# Designing a minibinder for a PhoU family protein

The target is a phosphate signaling complex PhoU family protein from uncultured Anaerostipes sp.

Target sequence: AVYMAGIVKKSDVVAVMNDHTHVQMMAARTIAMVTKAVDSFVKKDLDAANDVIKADDEVDDLFSKVKKEVISLIHQDPEKGEACVAIVMIAKYFERIGDHASNIAEWVEFSITGEYKGGSL

Starting binder: MSKKKKKKSKSSLKKLLKRLKHLKKVLHKAEKLLDKYIKKAKKKKKKDDDDDDDDLEEIIIFFESVKKIIKEILKHLEILIKILFEEDDDD

Folding the sequences together gives this model.
Amino acid sequence: AVYMAGIVKKSDVVAVMNDHTHVQMMAARTIAMVTKAVDSFVKKDLDAANDVIKADDEVDDLFSKVKKEVISLIHQDPEKGEACVAIVMIAKYFERIGDHASNIAEWVEFSITGEYKGGSL
Amino acid sequence: MSKKKKKKSKSSLKKLLKRLKHLKKVLHKAEKLLDKYIKKAKKKKKKDDDDDDDDLEEIIIFFESVKKIIKEILKHLEILIKILFEEDDDD
């Protein structure tokens, strides 16, 4: 199991998250993607599925921005290094969740379009 | 100034926690729905004609694939909640 117990102060992580809105934007976008992916599956909503697939690019862009921000912050304030590593780990988990939401949406899209026969997959 | 930043950070973090917990609820409901669909499709495949078994198998694979992905999302959410909120809630 992955854990950060006792290594990183929560108050330092909170402070970095508050000052670096791209991590919070990642979280919000990723949560919305998962919610919409589930909704597209439940309602068989092709437009919602397409929106989720496109939104994955936005999360990838945000992750790149978070990495650049963390590199800069570590350089400016090495005492925040462990909090910055935690932030990258948090961002990576959101990026992975976004990937998963996109994969759900791709499955929904294929199921709706009817383009697949049993033997062709 | 530092106190104001900490107050805003706590409010934002509480909002994130609520969103993550709500998302877990949505995903658990979706998982239960998928379990019902998988059971129904497997029962129909076992009972019925051979001509439609490939279509039912595709539907079962679809539902099982989505359920597996939902489980991975839930696993990642549990890790995120532990990183962000566990062990330091008293202060």
């Amino acid at each position: 199991a992955v854990y950060m117990a006792g290594i990183v102060k929560k108050s330092d992580v909170v402070a970095v998250m508050n000052d670096h809105t791209h991590v919070q934007m990642m979280a919000a976008r990723t949560i919305a993607m998962v919610t919409k992916a589930v909704d597209s599956f439940v309602k068989k909503d092709l437009d919602a599925a397409n929106d989720v697939i496109k939104a994955d690019d936005e999360v990838d862009d945000l992750f790149s921005k978070v990495k650049k921000e963390v590199i800069s912050l570590i350089h400016q304030d090495p005492e925040k290094g462990e909090a910055c590593v935690a932030i990258v780990m948090i961002a990576k988990y959101f990026e992975r969740i976004g990937d998963h939401a996109s994969n759900i949406a791709e499955w929904v899209e294929f199921s709706i379009t009817g383009e697949y026969k049993g033997g062709s997959l | 100034m530092s106190k104001k930043k900490k107050k805003k950070s706590k409010s934002s973090l509480k909002k994130l926690l609520k969103r993550l917990k709500h998302l877990k609820k949505v995903l658990h409901k979706a998982e239960k729905l998928l379990d019902k669909y998988i059971k129904k499709a497997k029962k129909k495949k076992k009972k019925d004609d051979d001509d439609d078994d490939d279509d039912l198998e595709e539907i079962i694979i679809f539902f099982e694939s989505v359920k597996k992905i939902i489980k991975e999302i839930l696993k990642h959410l549990e890790i995120l909640i532990k990183i962000l909120f566990e062990e330091d809630d008293d202060d």

The structures and binding effects described here, however plausible, are computed predictions rather than measurements.

## K10M and D88Y

Problem: The starting binder is the current lead. Its first-helix Lys10 grazes target Val14, and its loop residue Asp88 rests against the target's own Lys10. Hypothetically, would K10M with D88Y make it bind worse or better?

Solution: Neither, by prediction, so the lead stays. Met10 still grazes target Val14, while Tyr88 only brushes target Gly6. Both positions seem peripheral.

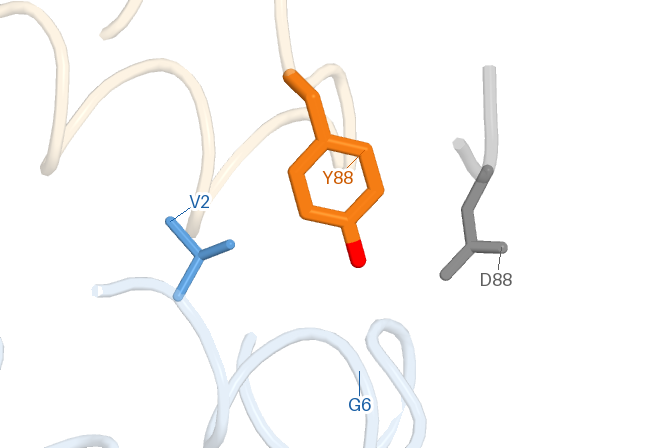
D88Y near target Val2 and Gly6, with the old binder laid onto the new pose, the old side chain gray, the new orange and target residues blue. Dashes in these pictures mark polar contacts in a single prediction; a bond that most other predictions lack is treated as absent in the text.

## E58Y and F85L

Problem: In the binder's second helix, Glu58 skims target Lys117 and Phe85 skims target Lys10. Is E58Y with F85L a gain-of-affinity pair?

Solution: No, predicted affinity falls sharply, and the pair is dropped. No reliable binding pose emerges. Such light original contacts do not explain the loss, and neither substitution can be singled out.

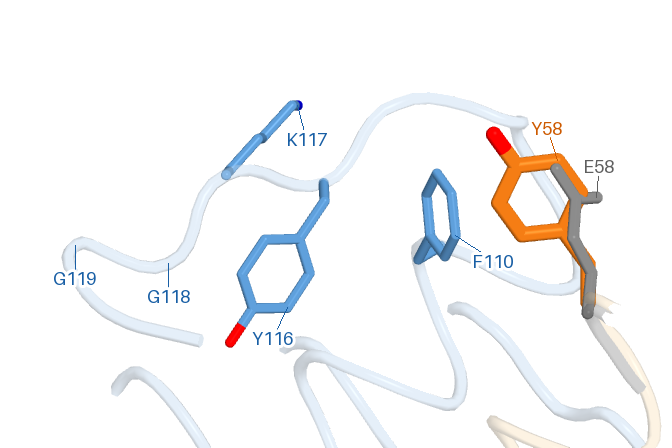
E58Y near target Phe110, Tyr116 and Lys117.

## L77M

Problem: Binder Leu77, in the second helix, sits against target Ile97. How does L77M stack up against the current lead?

Solution: Behind it in predicted binding, with an uncertain pose. Branched leucine may fit this hydrophobic spot better than longer, more flexible methionine, so Leu77 stays.

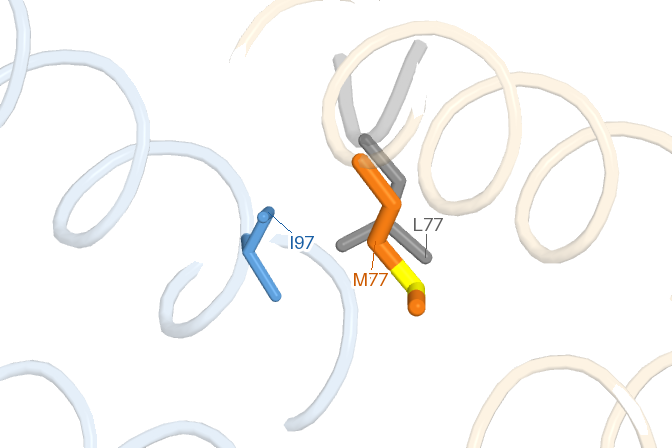
L77M beside target Ile97.

## L16I and E87V

Problem: The binder's first-helix Leu16 lightly touches target Met17, Ala27 and Ile31, and its loop Glu87 brushes target Ala5 and Gly6. Would L16I with E87V weaken or strengthen binding?

Solution: Neither, as modelled, and the lead stands. Ile16 settles against target Ala27 and Val87 against target Val13, but binder Leu13, Val26 and Asp88 lose contacts. Gains and losses may cancel.

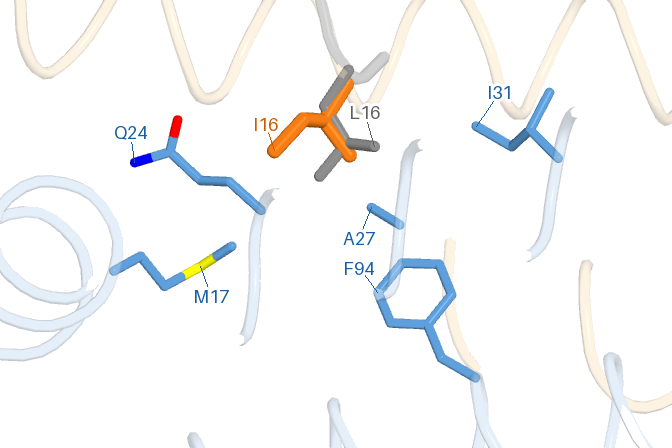
L16I among target Met17, Ala27 and Ile31.

## E58Q and D89E

Problem: Binder Glu58 grazes target Lys117, while Asp89, in the binder's loop, has no stable partner. Do E58Q and D89E raise affinity?

Solution: No, they reduce predicted affinity and are discarded. Neither new residue holds a target contact. Neutralizing Glu58 might remove a weak attraction to the lysine, though D89E could also contribute.

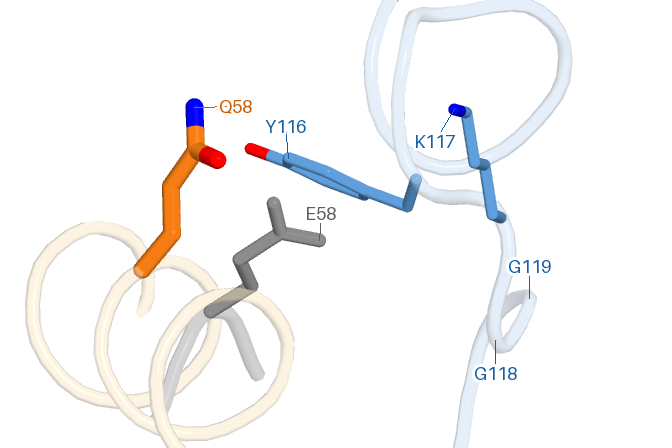
E58Q near target Tyr116 and Lys117.

## L23F

Problem: Binder Leu23, in the first helix, nestles against target Ile31 and Val34. How does L23F compare with the current lead?

Solution: Far behind it in predicted binding, so Leu23 stays. The mutant finds no convincing pose. A rigid aromatic ring is probably too bulky for this closely packed aliphatic patch.

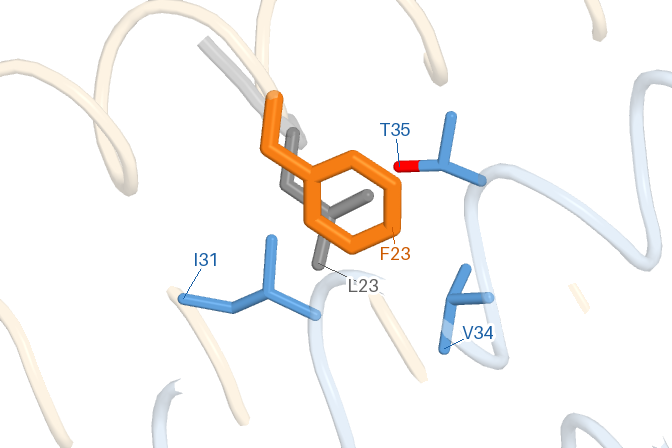
L23F beside target Ile31, Val34 and Thr35.

## L23F and L84I

Problem: Binder Leu23 meets target Ile31 and Val34, and Leu84, late in the second helix, meets target Ile90. Would L23F with L84I make binding worse or better?

Solution: Much worse, by prediction, with no dependable pose, and both are dropped. L23F alone already does this, so little can be learned about L84I.

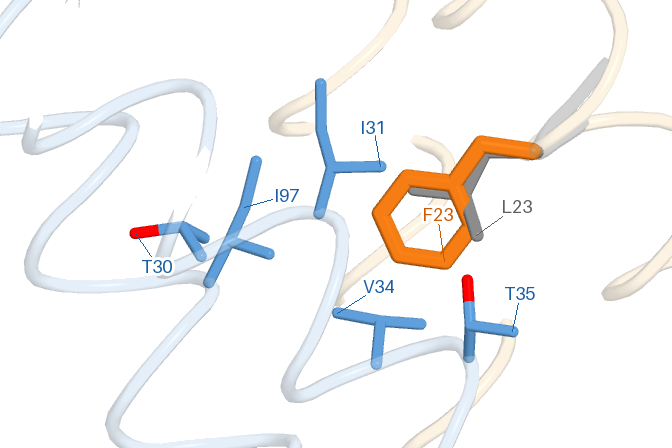
L23F near target Ile31 and Val34, with the mutant laid onto the earlier design's pose.

## S65R

Problem: Binder Ser65, in the second helix, lies against target Trp107. Is S65R a gain-of-affinity substitution?

Solution: No, computed affinity is essentially unchanged, as is the lead. Arginine can stack on aromatic rings, but Arg65 makes no lasting target contact. The serine's contact appears dispensable.

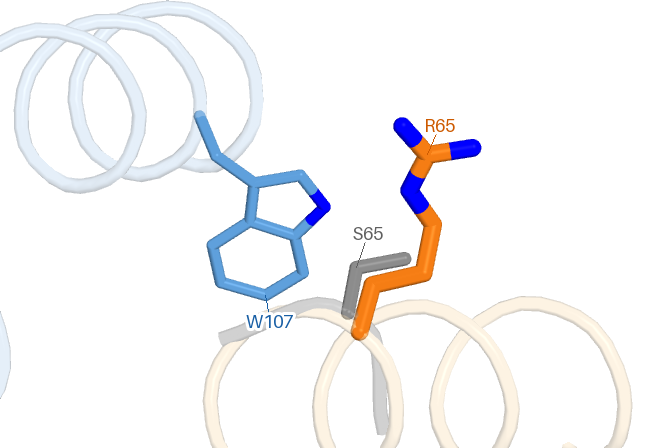
S65R near target Trp107.

## H76G and D89Y

Problem: The binder's second-helix His76 leans on target Tyr93 and Ile97, while its Asp89 has no regular contact. How does H76G with D89Y measure up?

Solution: Roughly level in predicted binding, so neither is kept. Gly76 only skims the same residues, and Tyr89 reaches target Ala5. Either histidine contributes little or the tyrosine compensates.

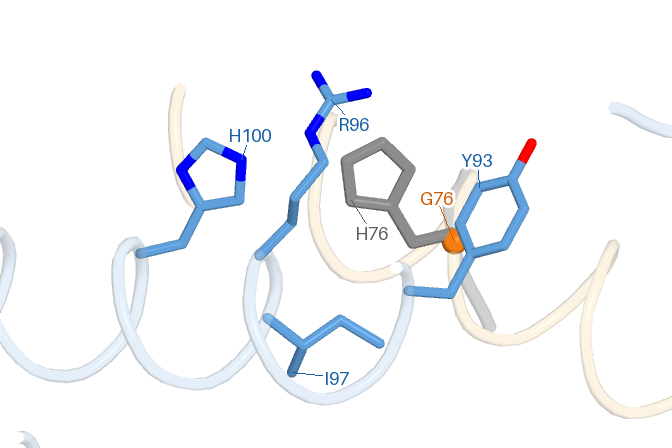
H76G near target Tyr93, Arg96, Ile97 and His100.

## E58I and L84Y

Problem: Binder Glu58 brushes target Lys117, and binder Leu84 rests on target Ile90. Hypothetically, would E58I with L84Y hurt or help?

Solution: The pair greatly hurts predicted binding and is set aside. The pose is unreliable. Tyrosine may crowd the Ile90 patch, or the lost charge may matter: every Glu58 mutant so far fares worse, though always with a second substitution.

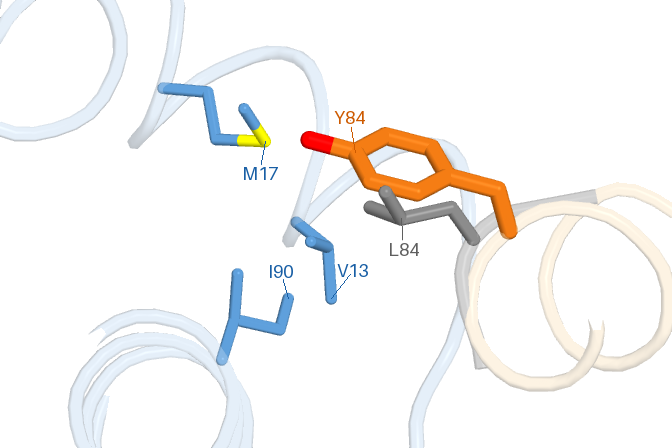
L84Y near target Val13, Met17 and Ile90, with the mutant laid onto the earlier design's pose.

## I70P

Problem: Binder Ile70, midway along the second helix, makes glancing contact with target Ile104. Does I70P improve affinity?

Solution: No, predicted affinity plunges, and Ile70 stays. No trustworthy pose remains. Proline lacks the backbone hydrogen needed for helical hydrogen bonding and probably distorts this contact-rich helix.

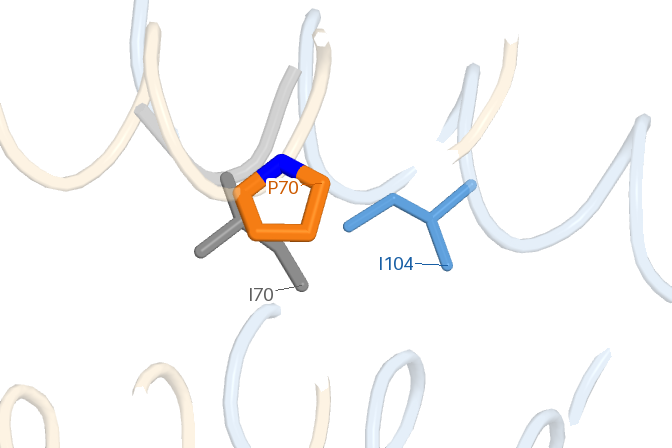
I70P near target Ile104.

## E72D and I83F

Problem: In the binder's second helix, Glu72 touches target His100, and Ile83 touches target Met4 and Ile90. Where does E72D with I83F stand against the current lead?

Solution: About even in modelled binding, so the lead holds. Asp72 keeps its partner, and Phe83 lies against target Ala86 and Ile90. Binder Ser12 and His76 gain hydrogen bonds to target Asn18 and His100, respectively, perhaps offset by contacts lost at binder Val26 and Asp88.

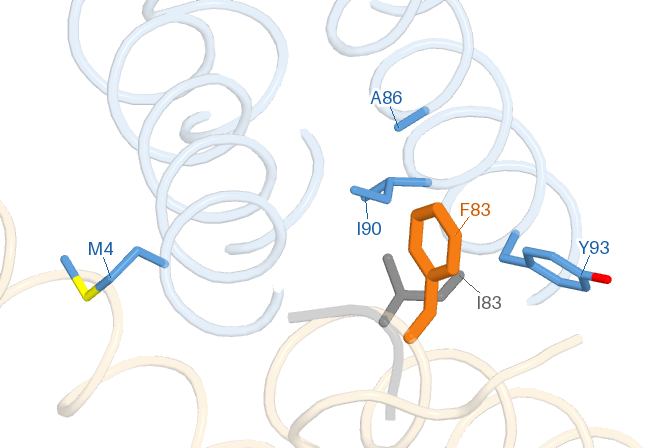
I83F among target Met4, Ala86, Ile90 and Tyr93.

## S12L

Problem: Binder Ser12, early in the first helix, grazes target Gln24. Would S12L make binding worse or better?

Solution: Worse, by prediction, so serine stays. Leu12 merely brushes target Asn18. These polar neighbors probably offer a greasy side chain little burial.

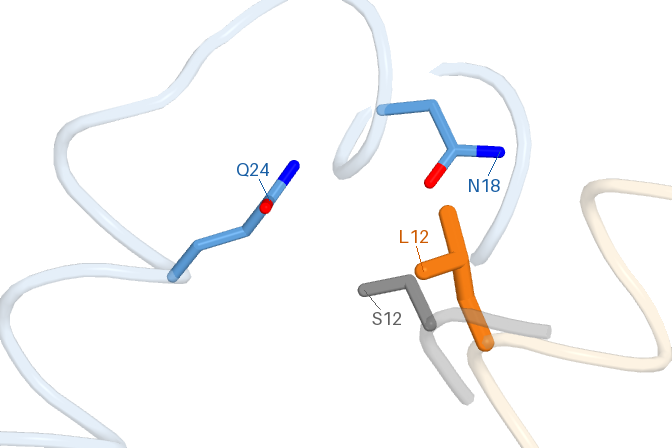
S12L near target Asn18 and Gln24.

## K8L

Problem: Binder Lys8, also in the first helix, skims target Asn18. Is K8L a gain-of-affinity substitution?

Solution: No, it lowers computed affinity and is dropped. Leu8 makes the same faint contact, which leaves the loss unexplained, although this exposed spot may prefer a polar residue.

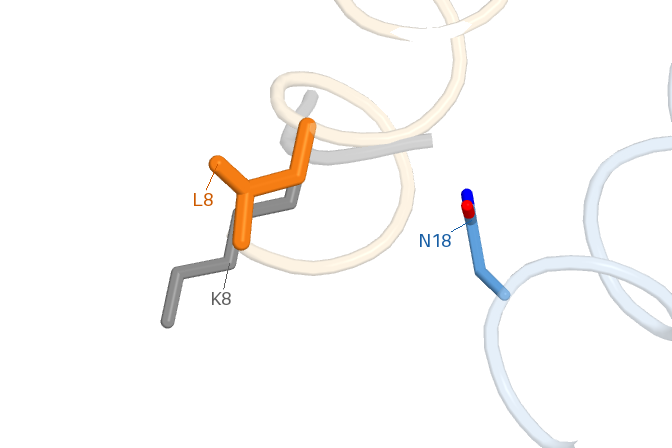
K8L near target Asn18.

## V66I and H76D

Problem: In the binder's second helix, Val66 sits against target Ile104 and Trp107, and His76 against target Tyr93 and Ile97. How does V66I with H76D stack up?

Solution: Far ahead in predicted binding, and it becomes the current lead. Ile66 keeps valine's partners and also reaches target Phe41. Asp76 keeps histidine's and adds a salt bridge to target Arg96. Fuller hydrophobic packing and charge pairing could both help, but their shares are unknown. Binder Val26 and Asp88 lose contacts, suggesting these are expendable.

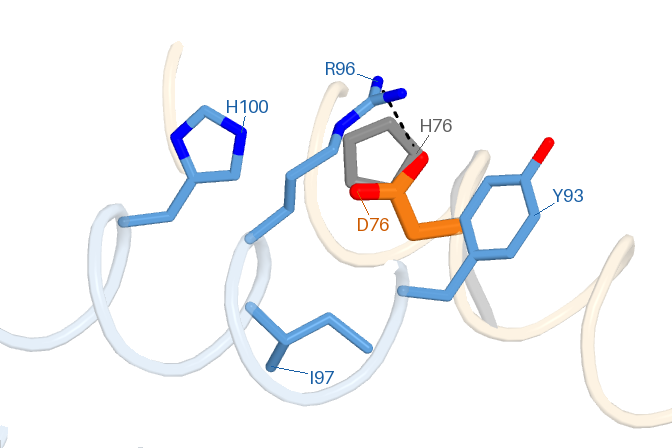
H76D among target Tyr93, Arg96, Ile97 and His100.

## L20Y and L34S

Problem: In the binder's first helix, Leu20 presses on target Ile31 and Leu34 on target Phe41. Would L20Y with L34S weaken or strengthen the current lead's binding?

Solution: Predicted binding weakens greatly, so both leucines stay. Tyr20 has no stable target contact, and Ser34 only grazes target Phe41, though binder Ala30 now meets that ring. Lost hydrophobic packing at either or both positions is the likely cause.

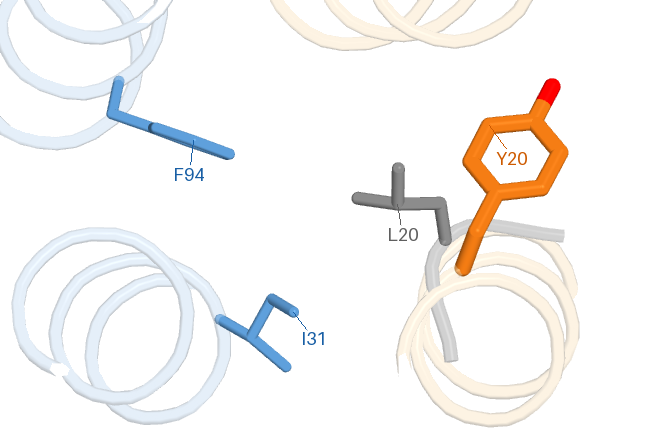
L20Y near target Ile31 and Phe94.

## I79V

Problem: Binder Ile79, in the second helix, rests against target Tyr93. Does I79V increase affinity?

Solution: No, predicted affinity hardly moves, and Ile79 is retained. Valine still meets the ring, so isoleucine's extra carbon seems unnecessary.

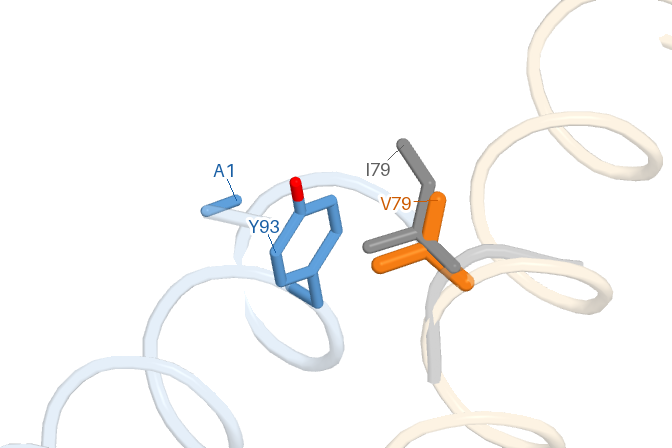
I79V near target Ala1 and Tyr93.

## I69N

Problem: Binder Ile69, in the second helix, lies against target His100, Asn103 and Ile104. How does I69N compare with the current lead?

Solution: Ahead of it in predicted binding, so it joins V66I and H76D in the lead. Asn69 hydrogen-bonds to target His100 and Asn103 while staying snug against His100 and Ile104. Its amide probably satisfies polar groups that isoleucine could only cover. Binder Ile61 also gains contact with target Trp107.

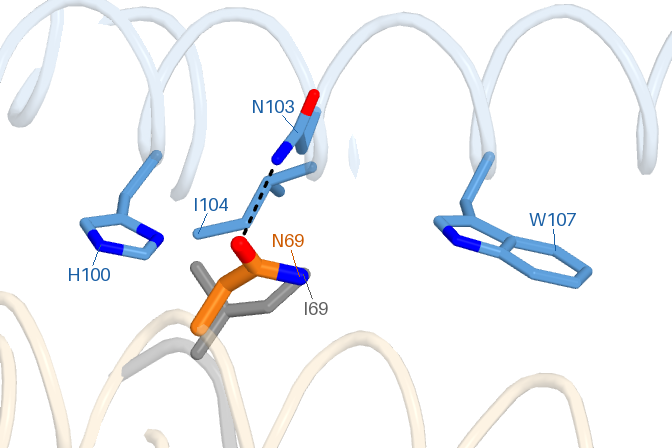
I69N among target His100, Asn103, Ile104 and Trp107.

## I83M and E86G

Problem: Binder Ile83 now touches target Ile90 and Tyr93, while Glu86, in the binder's loop, has no settled partner. Would I83M with E86G make binding worse or better?

Solution: Neither, as computed, so the lead stands. Met83 keeps both contacts and adds target Met89, while Gly86 stays unengaged. Position 83 seems to tolerate varied hydrophobic shapes.

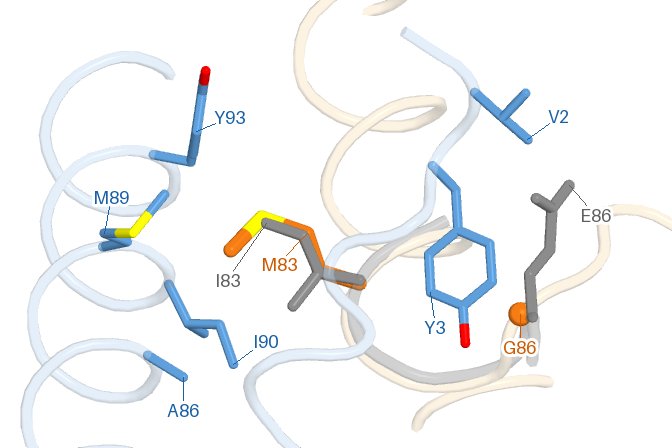
I83M and E86G, with target Ala86, Met89, Ile90 and Tyr93.

## What this target wants

The best design carries V66I, I69N and H76D. It has a confidently modelled interface and is predicted to bind far better than the start.

Final binder: MSKKKKKKSKSSLKKLLKRLKHLKKVLHKAEKLLDKYIKKAKKKKKKDDDDDDDDLEEIIIFFESIKKNIKEILKDLEILIKILFEEDDDD

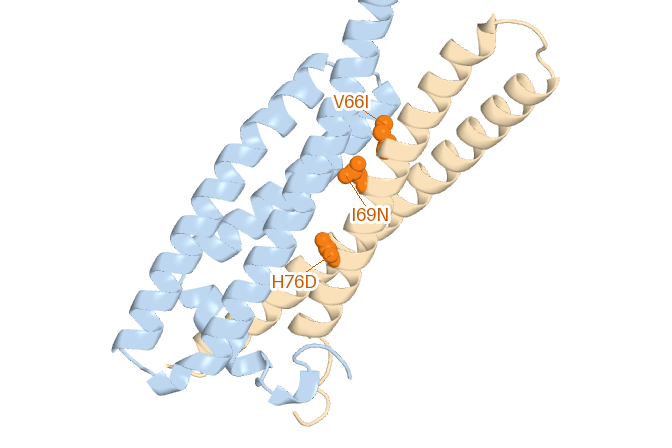
The final complex, with the target pale blue, the binder pale orange and side chains that differ from the start as orange spheres.

The predictions favor two intact helices laying hydrophobic side chains along the target. Binder Leu20, Leu23 and Leu27 cover the patch at target Ile31 and Val34. Binder Leu34, Phe62, Phe63 and Ile66 gather around target Phe41, with Ile66 also meeting Ile104 and Trp107. Binder Ile73, Leu77, Leu80 and Leu84 follow the strip from target Ile97 to Ile90. Several of these roles rest on modelled contacts alone.

Where the target turns polar, the predictions favor a matching partner: asparagine at binder position 69 for target His100 and Asn103, and aspartate at 76 for target Arg96, although the latter's benefit is seen only alongside Ile66. Binder positions 65, 79 and 83 look tolerant.

They disfavor phenylalanine at binder position 23, methionine at 77, proline at 70 and leucine at 8 or 12. On weaker evidence, from paired substitutions, they also favor keeping Glu58 and avoiding tyrosine at 20 or 84 and serine at 34.